Biochemist: The target is thioredoxin: MKEVTDASWSADVLEHDKPVVVDFWAPWCGPCKALTPVLESLADEMTDVTFVKMNIQDETKIAGDLGIVSIPTINVYRGGELVKSIKGPMPKPRLQEAISGALA

The starting nanobody, numbered sequentially along its chain, is: EVQLVESGGGVVQPGRSLRLSCAASGFTFSFYDMHWVRQAPGKGLEWIGNILPGGTTNYNPSLKSLVTISRDDSTNTLYLQMNSLRAEDTAIYYCARQVYYFFPGGLRPEFDYWGKGTLVTVSS

Structure prediction before any mutation:
């Protein structure tokens, strides 16, 4: 998954052609690391959706502006608009259903 | 809703072993760091240890030889095995879930849910 920074946020997420799923994470967050292979598997299967990640230990401005209060948090964007915010990790089928439902 | 329910406490003789359970529901247990904490009568909270996703454990150095933490992700259950129990192990034993909060200054680990506790009394 591509890493997004505070500097690249607008181009990578808001101005992107496809819907964008953003994983807000940090390197020592156990739940975040457990979620990574789930998201990578979904990225391989959902080719009409772009999956990216943002390390908010190092890139704090956008997360602060968005009001992120906990990690992992997964936000779904379409056309530059937030359409879903998913808090906490979940199994692949539930996560896929939540993302697909948000984009329907 | 998130629930943590401890069980397995009771009265036990010194030198015996006891296994406590923590049944988790309302969240994807296998993704979370889980902790055991205890509180002896008239004392503060004492951290016992934790277990991460994937099974890595960390222990309070003063208790390391006496306890083993394990998890069964297929049954959403956290375990605490205690051996060679002593009177000073008398306490209420809690399980707790760790999360990571983001705030302007960085990330902070916190316990967001606790069980009600299970009492272990070690007496002859």
């Amino acid at each position: 998954m591509k890493e997004v920074t505070d500097a690249s946020w607008s181009a990578d997420v808001l101005e992107h052609d496809k819907p964008v799923v953003v994983d807000f994470w940090a390197p020592w967050c156990g739940p975040c690391k457990a979620l990574t292979p789930v998201l990578e598997s979904l990225a391989d299967e959902m080719t009409d959706v772009t999956f990216v990640k943002m390390n908010i230990q190092d890139e704090t401005k956008i997360a602060g502006d968005l009001g992120i209060v906990s990690i992992p948090t997964i936000n779904v964007y379409r056309g530059g608009e937030l359409v879903k915010s998913i808090k906490g990790p979940m199994p692949k089928p539930r996560l896929q259903e939540a993302i697909s439902g948000a984009l329907a | 809703e998130v629930q943590l329910v401890e069980s397995g406490g009771g009265v036990v003789q010194p030198g015996r072993s006891l296994r406590l359970s923590c049944a988790a529901s309302g969240f994807t247990f296998s993704f979370y760091d889980m902790h055991w904490v205890r509180q002896a009568p008239g004392k503060g909270l004492e951290w016992i240890g934790n277990i991460l996703p994937g099974g890595t454990t960390n222990y309070n150095p003063s208790l390391k030889s006496l306890v083993t933490i394990s998890r069964d992700d297929s049954t959403n259950t956290l375990y605490l095995q205690m051996n060679s129990l002593r009177a000073e192990d008398t306490a209420i034993y809690y399980c707790a879930r760790q999360v990571y909060y983001f705030f302007p200054g960085g990330l902070r680990p916190e316990f967001d849910y606790w069980g009600k506790g299970t009492l272990v009394t070690v007496s002859s």

Structural biologist: All the structures and binding effects we discuss are computed predictions, not measurements.

Biochemist: We begin with L107I in the binder's CDR3, where the leucine rests against target I71. What happens?

Structural biologist: It is predicted to stabilize the complex greatly, and the variant becomes the parent sequence. I107 keeps the contact with target I71 and also reaches I56 and Q57. The two side chains are isomers, so the gain probably comes from shape, with branching nearer the backbone suiting this patch.

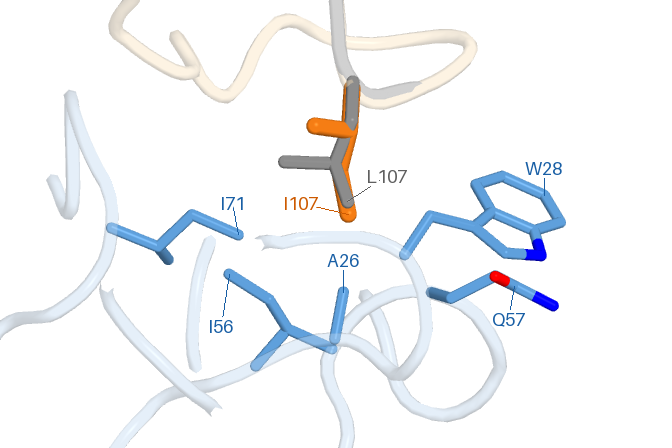
L107I near target A26, W28, I56, Q57 and I71, with the old side chain gray, the new one orange and target residues blue. Dashes in these pictures mark polar contacts in a single prediction; the text goes by what most predictions agree on, which may be fewer bonds.

Biochemist: What about T28R/F31W in CDR1? Binder T28 touches target P91, and F31 lies against target A34, P89, M90 and P91.

Structural biologist: The pair is computed to be roughly neutral, and the parent sequence stays. The binder sits differently, however. R28 finds no lasting partner, while W31 meets target K87 and makes a backbone hydrogen bond to S70. A similar outcome can conceal a different arrangement.

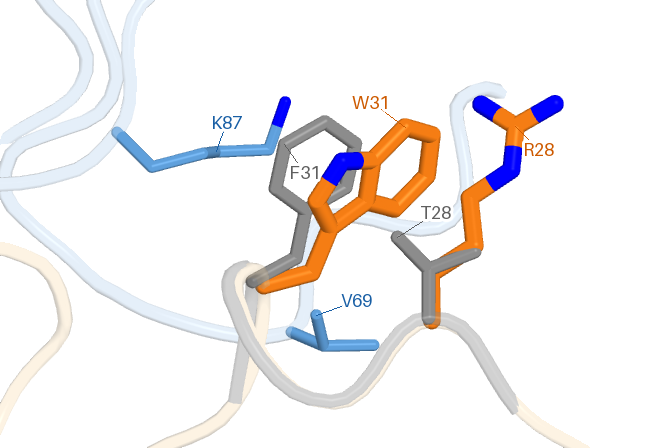
T28R/F31W near target V69 and K87, with the old binder laid onto the new pose.

Biochemist: Next is F31Y/F102R. Besides that CDR1 ring, it replaces CDR3's F102, which contacts target I56, T60, A63, I68 and V69 and shares a backbone hydrogen bond with V69.

Structural biologist: This is predicted to impair binding severely, and the binder cannot be placed reliably. Burying arginine's charge among mostly nonpolar residues is a plausible cause, though the added hydroxyl at binder position 31 may contribute.

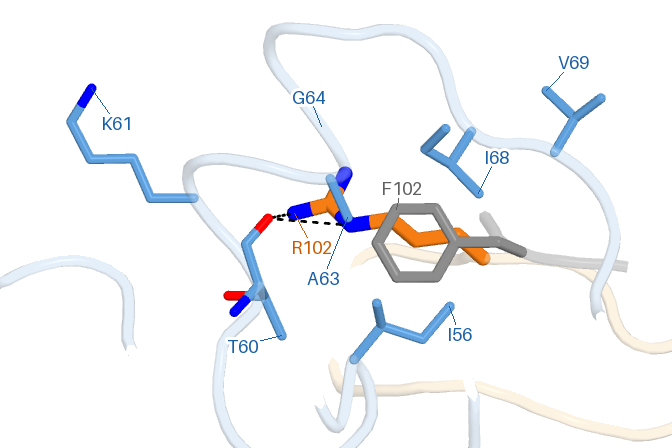
F102R among target I56, T60, A63, I68 and V69.

Biochemist: And Y100H/F102L? Binder Y100, close to F102 in CDR3, covers target W28, C29, P31 and I71, and its backbone hydrogen-bonds to that of I71.

Structural biologist: That variant is far less likely to bind, by the model, and gives no trustworthy complex. Both side chains shrink, which may remove too much packing surface, but this round cannot separate their effects.

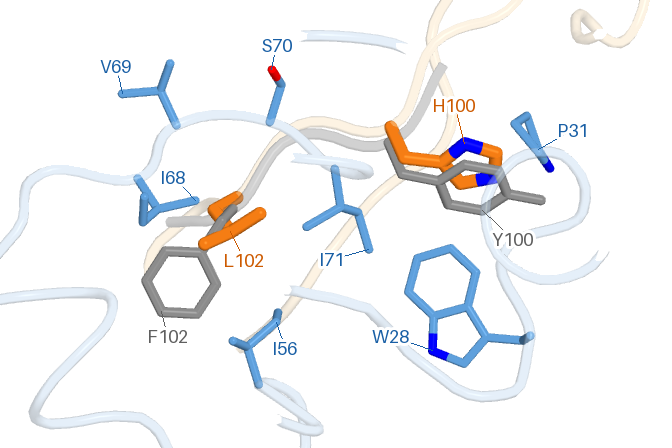
Y100H/F102L with target W28, P31, I56 and I68 through I71.

Biochemist: Then take F102L alone, at the site lined by target I56, T60, A63, I68 and V69.

Structural biologist: It is computed to be highly unfavorable. L102 retains target I56, I68 and V69, including the backbone bond, and adds S70, but loses T60 and A63. In this parent sequence, the longer reach of phenylalanine seems to matter.

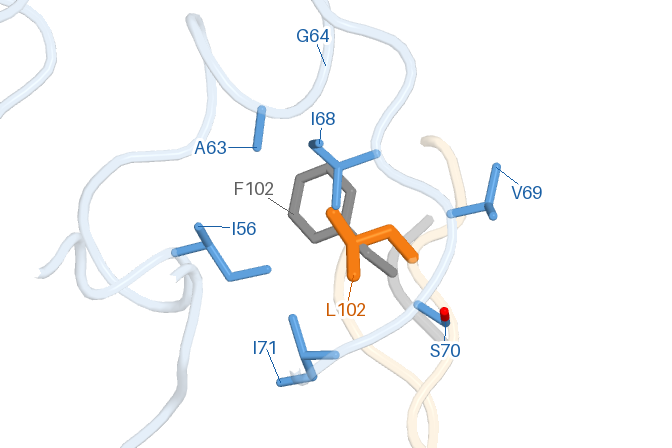
F102L beside target I56, A63, I68, V69 and S70.

Biochemist: Y100F removes only the hydroxyl from the ring lying over target W28, C29, P31 and I71. How does it fare?

Structural biologist: It is inferior by the score. F100 keeps all those neighbors and the backbone bond, and binder T28 even gains a hydrogen bond to target R94. The contacts do not explain the loss, although the comparison suggests that the hydroxyl is useful.

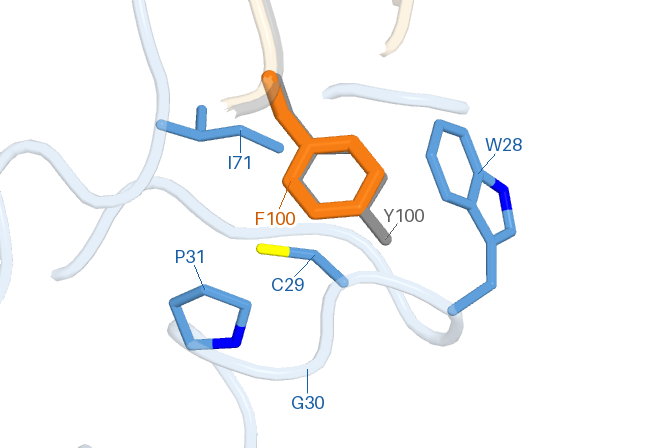
Y100F against target W28, C29, G30, P31 and I71.

Biochemist: What does I107P/P109Y do in CDR3? I107 touches target I56, Q57 and I71, whereas P109 has no consistent partner.

Structural biologist: It is predicted to destabilize the complex greatly, leaving no dependable binding geometry. Proline restricts the backbone, so adding one and removing another could reshape the loop, in addition to sacrificing the isoleucine's packing.

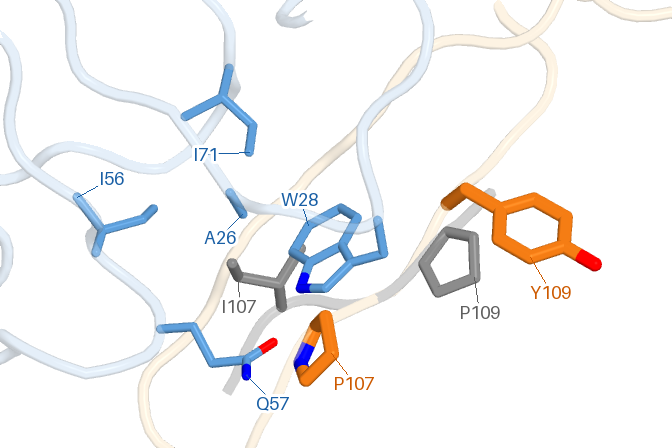
I107P/P109Y with target A26, W28, I56, Q57 and I71.

Biochemist: Y32F/Y101V changes two binder tyrosines: Y32 in CDR1, against target P89, and Y101 in CDR3, against target S70.

Structural biologist: Together they are predicted to impair binding sharply, and the binder's position becomes uncertain. One loses a hydroxyl and the other its whole ring. Either could matter, whether for touching the target or for supporting its own loop.

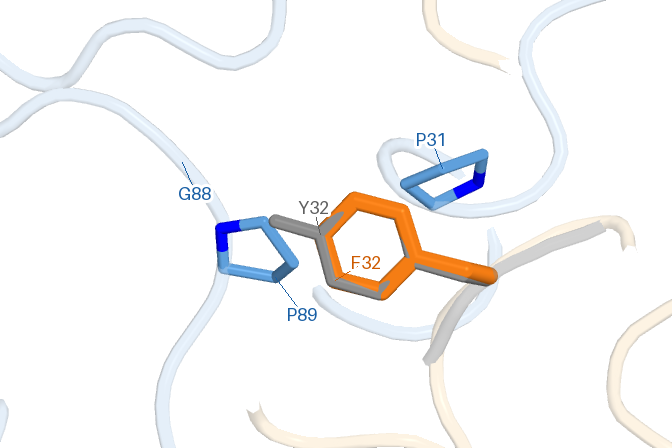
Y32F near target P31, G88 and P89, with the variant laid onto the earlier design's pose.

Biochemist: How about F31T/Y100R? These replace the ring by target A34 and P89 through P91, and the ring over target W28, C29, P31 and I71.

Structural biologist: The result is far inferior by the score, with no credible docking. Threonine is small and polar, and arginine is flexible and charged, so probably neither reproduces a broad aromatic face on these largely nonpolar surfaces.

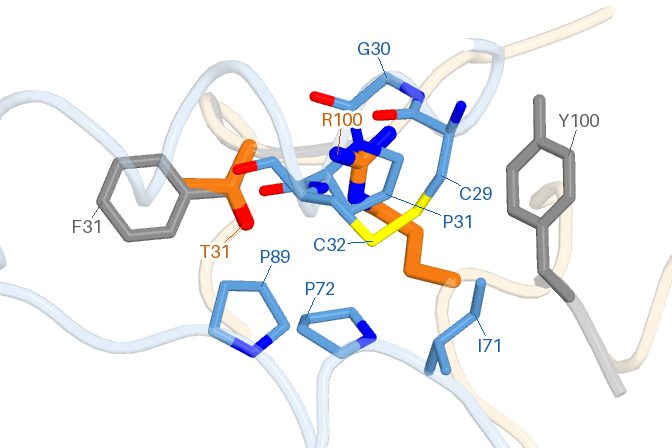
F31T/Y100R overlaid on the earlier design's pose, near target C29, P31, I71 and P89.

Biochemist: Now F31W/I107F enlarges both the residue beside target A34 and P89 through P91 and the one touching target I56, Q57 and I71.

Structural biologist: This is computed to be unfavorable. The binder shifts, with W31 again meeting target K87 and making a backbone hydrogen bond to S70. F107 contacts target W28, I56 and Q57 but not I71. Both W31 variants change pose, suggesting that tryptophan does not fit the original site, though the penalty could come from either substitution.

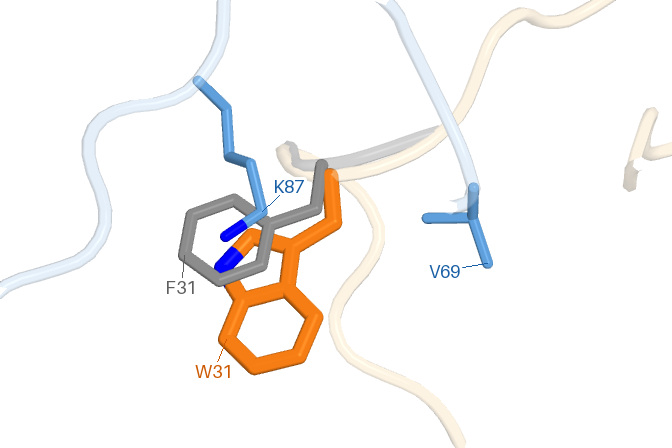
F31W near target V69 and K87, with the old binder superposed on the new pose.

Biochemist: F31M/F102L swaps out both phenylalanines, one by target A34 and P89 through P91, the other reaching toward target T60 and A63. What follows?

Structural biologist: It is predicted to destabilize the complex. M31 touches target A34, L35, P89 and M90 but loses P91. L102 keeps its backbone bond and contacts target I56 and I68 through I71, again missing T60 and A63. The loss is smaller than with F102L alone, so flexible methionine may compensate in part.

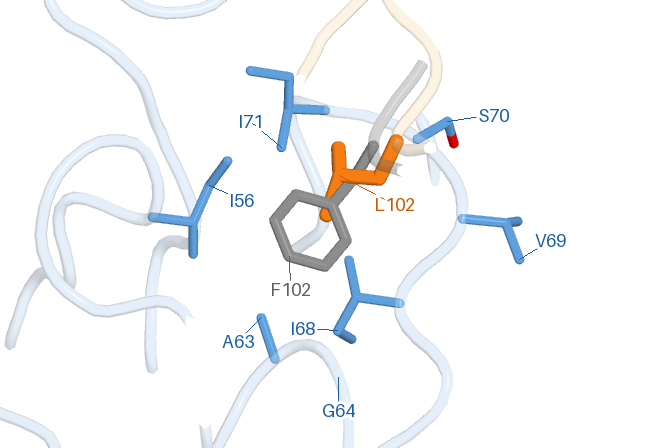
F102L among target I56, A63, G64 and I68 through I71.

Biochemist: And D33H/I107L? D33 in CDR1 only grazes target G30 and P31, while I107 sits against target I56, Q57 and I71.

Structural biologist: By the model, this variant is much less likely to bind, and its placement is unresolved. Restoring leucine undoes the first round's gain, which probably accounts for some of the loss. The histidine's own effect is unknown.

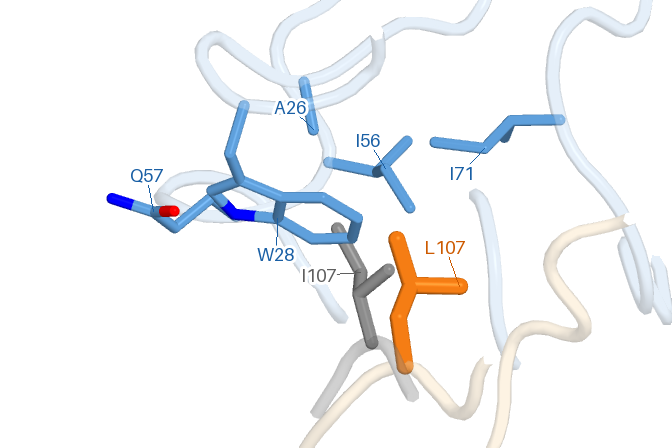
I107L beside target A26, W28, I56, Q57 and I71.

Biochemist: What about F102M alone, replacing the ring among target I56, T60, A63, I68 and V69?

Structural biologist: It is computed to be strongly unfavorable, with no reliable structure to inspect. Methionine is nonpolar, so hydrophobicity alone appears insufficient. Its flexible chain may hold this loop in place less well than a rigid ring.

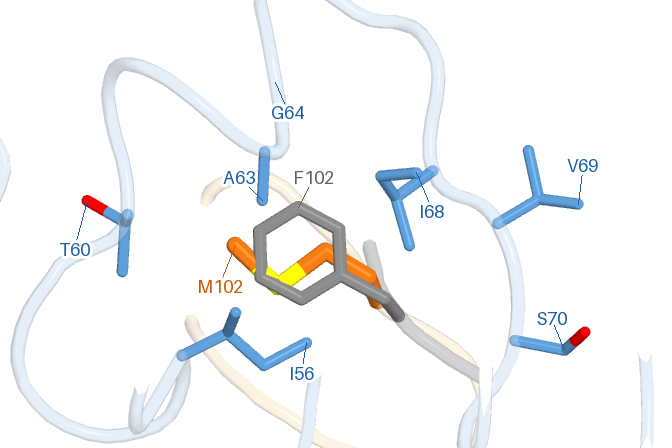
F102M with target I56, T60, A63, I68 and V69.

Biochemist: Next comes F31L/Y100D, at the binder's contacts with target A34 and P89 through P91, and with target W28, C29, P31 and I71.

Structural biologist: The pair is predicted to impair binding greatly, and no convincing arrangement emerges. Aspartate would have to shed water to sit on a nonpolar surface, a likely cost, and leucine may also fill its site less fully.

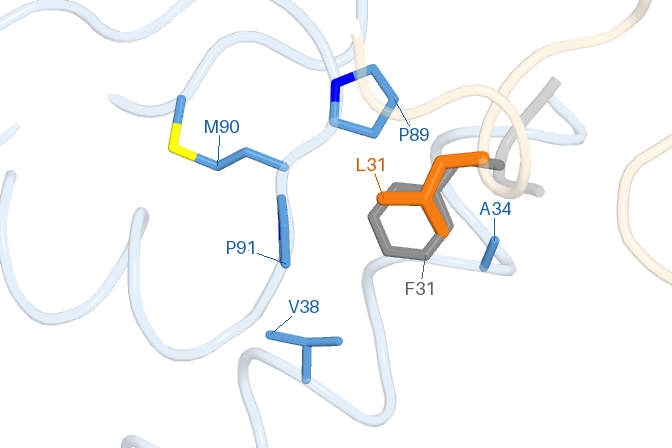
F31L near target A34, V38, P89, M90 and P91.

Biochemist: Y100P/I107P changes two CDR3 residues that touch target I71, with Y100 also bonded to its backbone. What is the prediction?

Structural biologist: It is far inferior by the score, and the complex is poorly defined. Proline has no backbone NH to donate, so it could disrupt the pairing with target I71. Lost packing and a distorted loop are also plausible.

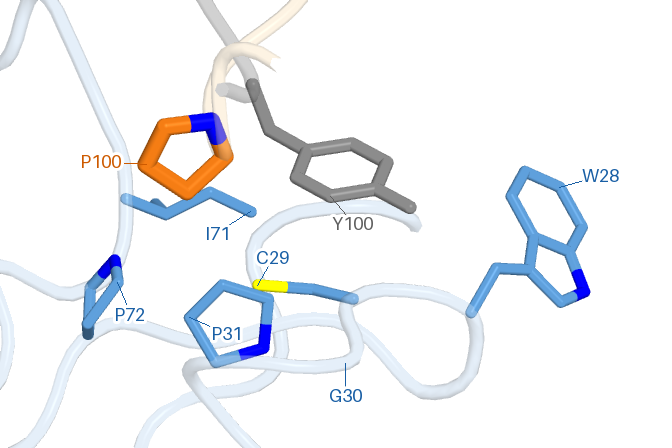
Y100P laid onto the earlier design's pose, with target W28 through P31, I71 and P72.

Biochemist: How does F31I fare by itself, where the ring meets target A34, P89, M90 and P91?

Structural biologist: It is predicted to destabilize the complex severely, with no clear placement of the binder. Isoleucine is shorter and branches near the backbone, so it may fail to span the gap between the target's helix at A34 and its loop at P89.

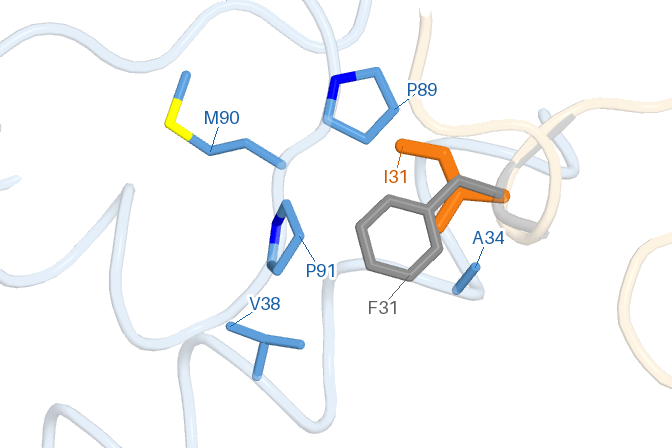
F31I overlaid on the earlier design's pose, beside target A34, V38 and P89 through P91.

Biochemist: Consider T28A/Y32W in CDR1, where T28 touches target P91 and Y32 touches target P89.

Structural biologist: This is predicted to improve binding, and both substitutions join L107I in the parent sequence. W32 contacts target P31 as well as P89, while A28 only brushes target P89 through P91. Binder F31 gains target L35 and V38, and binder F102 loses its packing against V69 but keeps the backbone bond. Aromatic faces stack well on prolines, so the larger ring may help, though alanine may also let the loop settle closer.

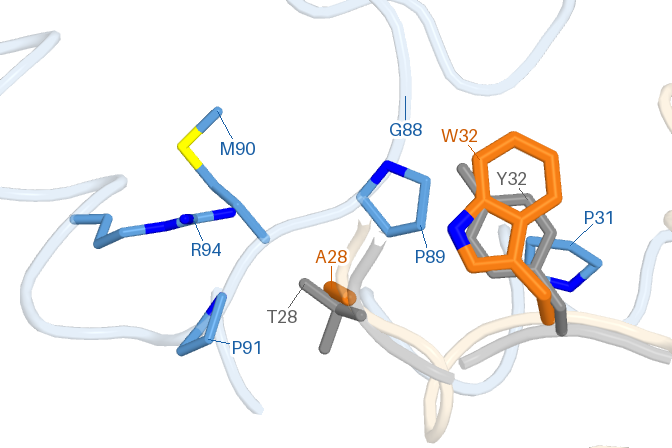
T28A/Y32W with target P31, G88 through P91, and R94.

Biochemist: On that parent sequence, what does V99G/F102L do in CDR3? V99 just skims target S70, and F102 contacts target I56, T60, A63 and I68, with its backbone bonded to V69.

Structural biologist: It is superior by the score and becomes the parent sequence. G99 makes no persistent contact. L102 keeps the backbone bond and touches target I56, I68, V69 and S70, just as when F102L alone is unfavorable, so those contacts do not explain the reversal. Glycine may let the loop adjust around leucine, or the altered CDR1 may change what is needed here. No variant separates these possibilities.

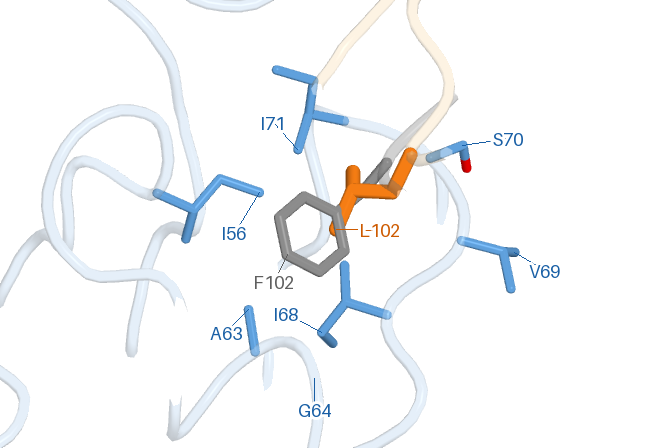
F102L near target I56, A63, I68, V69 and S70.

Biochemist: And F31M/Y100S? Binder F31 now touches target A34, L35, V38 and P89 through P91, and Y100 still covers target W28, C29, P31 and I71.

Structural biologist: It is computed to be very unfavorable, without a dependable pose, so the parent sequence stands. Serine probably leaves much of the tyrosine's patch uncovered, although the methionine's share cannot be separated.

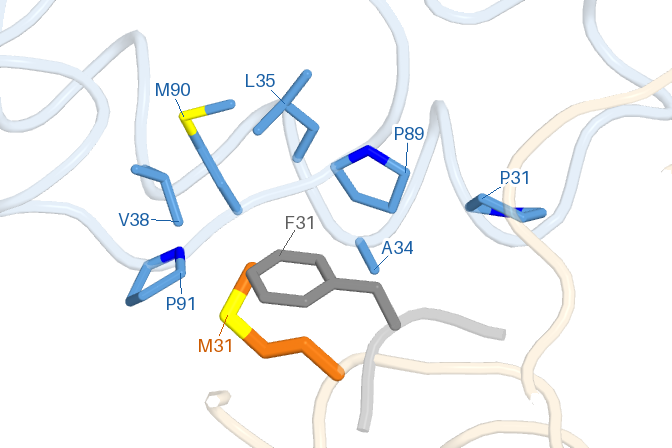
F31M among target P31, A34, L35, V38 and P89 through P91.

Biochemist: Which design comes out best overall?

Structural biologist: The one carrying T28A/Y32W/V99G/F102L/L107I. By the model, it is far more likely to bind than the starting nanobody, and its interface is predicted with confidence. Its sequence is: EVQLVESGGGVVQPGRSLRLSCAASGFAFSFWDMHWVRQAPGKGLEWIGNILPGGTTNYNPSLKSLVTISRDDSTNTLYLQMNSLRAEDTAIYYCARQGYYLFPGGIRPEFDYWGKGTLVTVSS

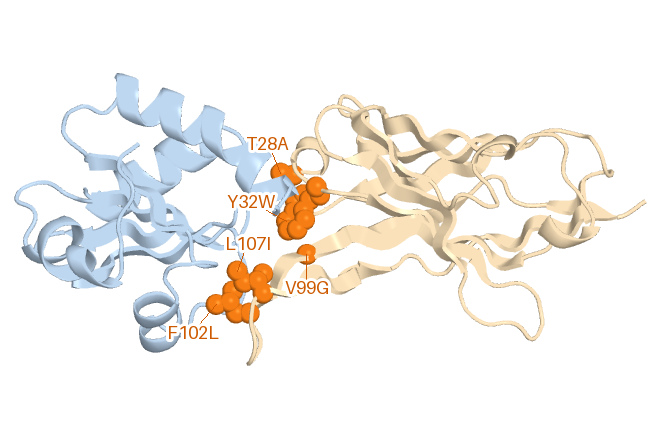
The whole final complex, with the target pale blue, the binder pale orange and side chains that differ from the start as orange spheres.

Biochemist: What does this target want from a binder?

Structural biologist: The predictions favor closely fitted nonpolar side chains around a CDR3 whose backbone, at positions 100 and 102, pairs with target I71 and V69. In that loop, they favor tyrosine at 100 over target W28, C29 and P31, and isoleucine at 107 against target W28, I56 and I71. Binder position 102 needs a hydrophobic residue matched to its context: phenylalanine in the earlier parent sequence, or leucine alongside G99 and the altered CDR1.

In CDR1, they favor F31 bridging the target's helix and its P89 to P91 loop, and W32, introduced with A28, against target P31 and P89. Binder Y101 on target S70 and CDR2's P53 on target G30 and A34 complete the interface.

They argue against isoleucine at binder position 31, methionine at 102 and removing the hydroxyl at 100, and both variants with tryptophan at 31 change pose. Charges at 100 or 102, small residues at 100 and prolines at 100 or 107 also look best avoided, though that evidence comes only from paired substitutions.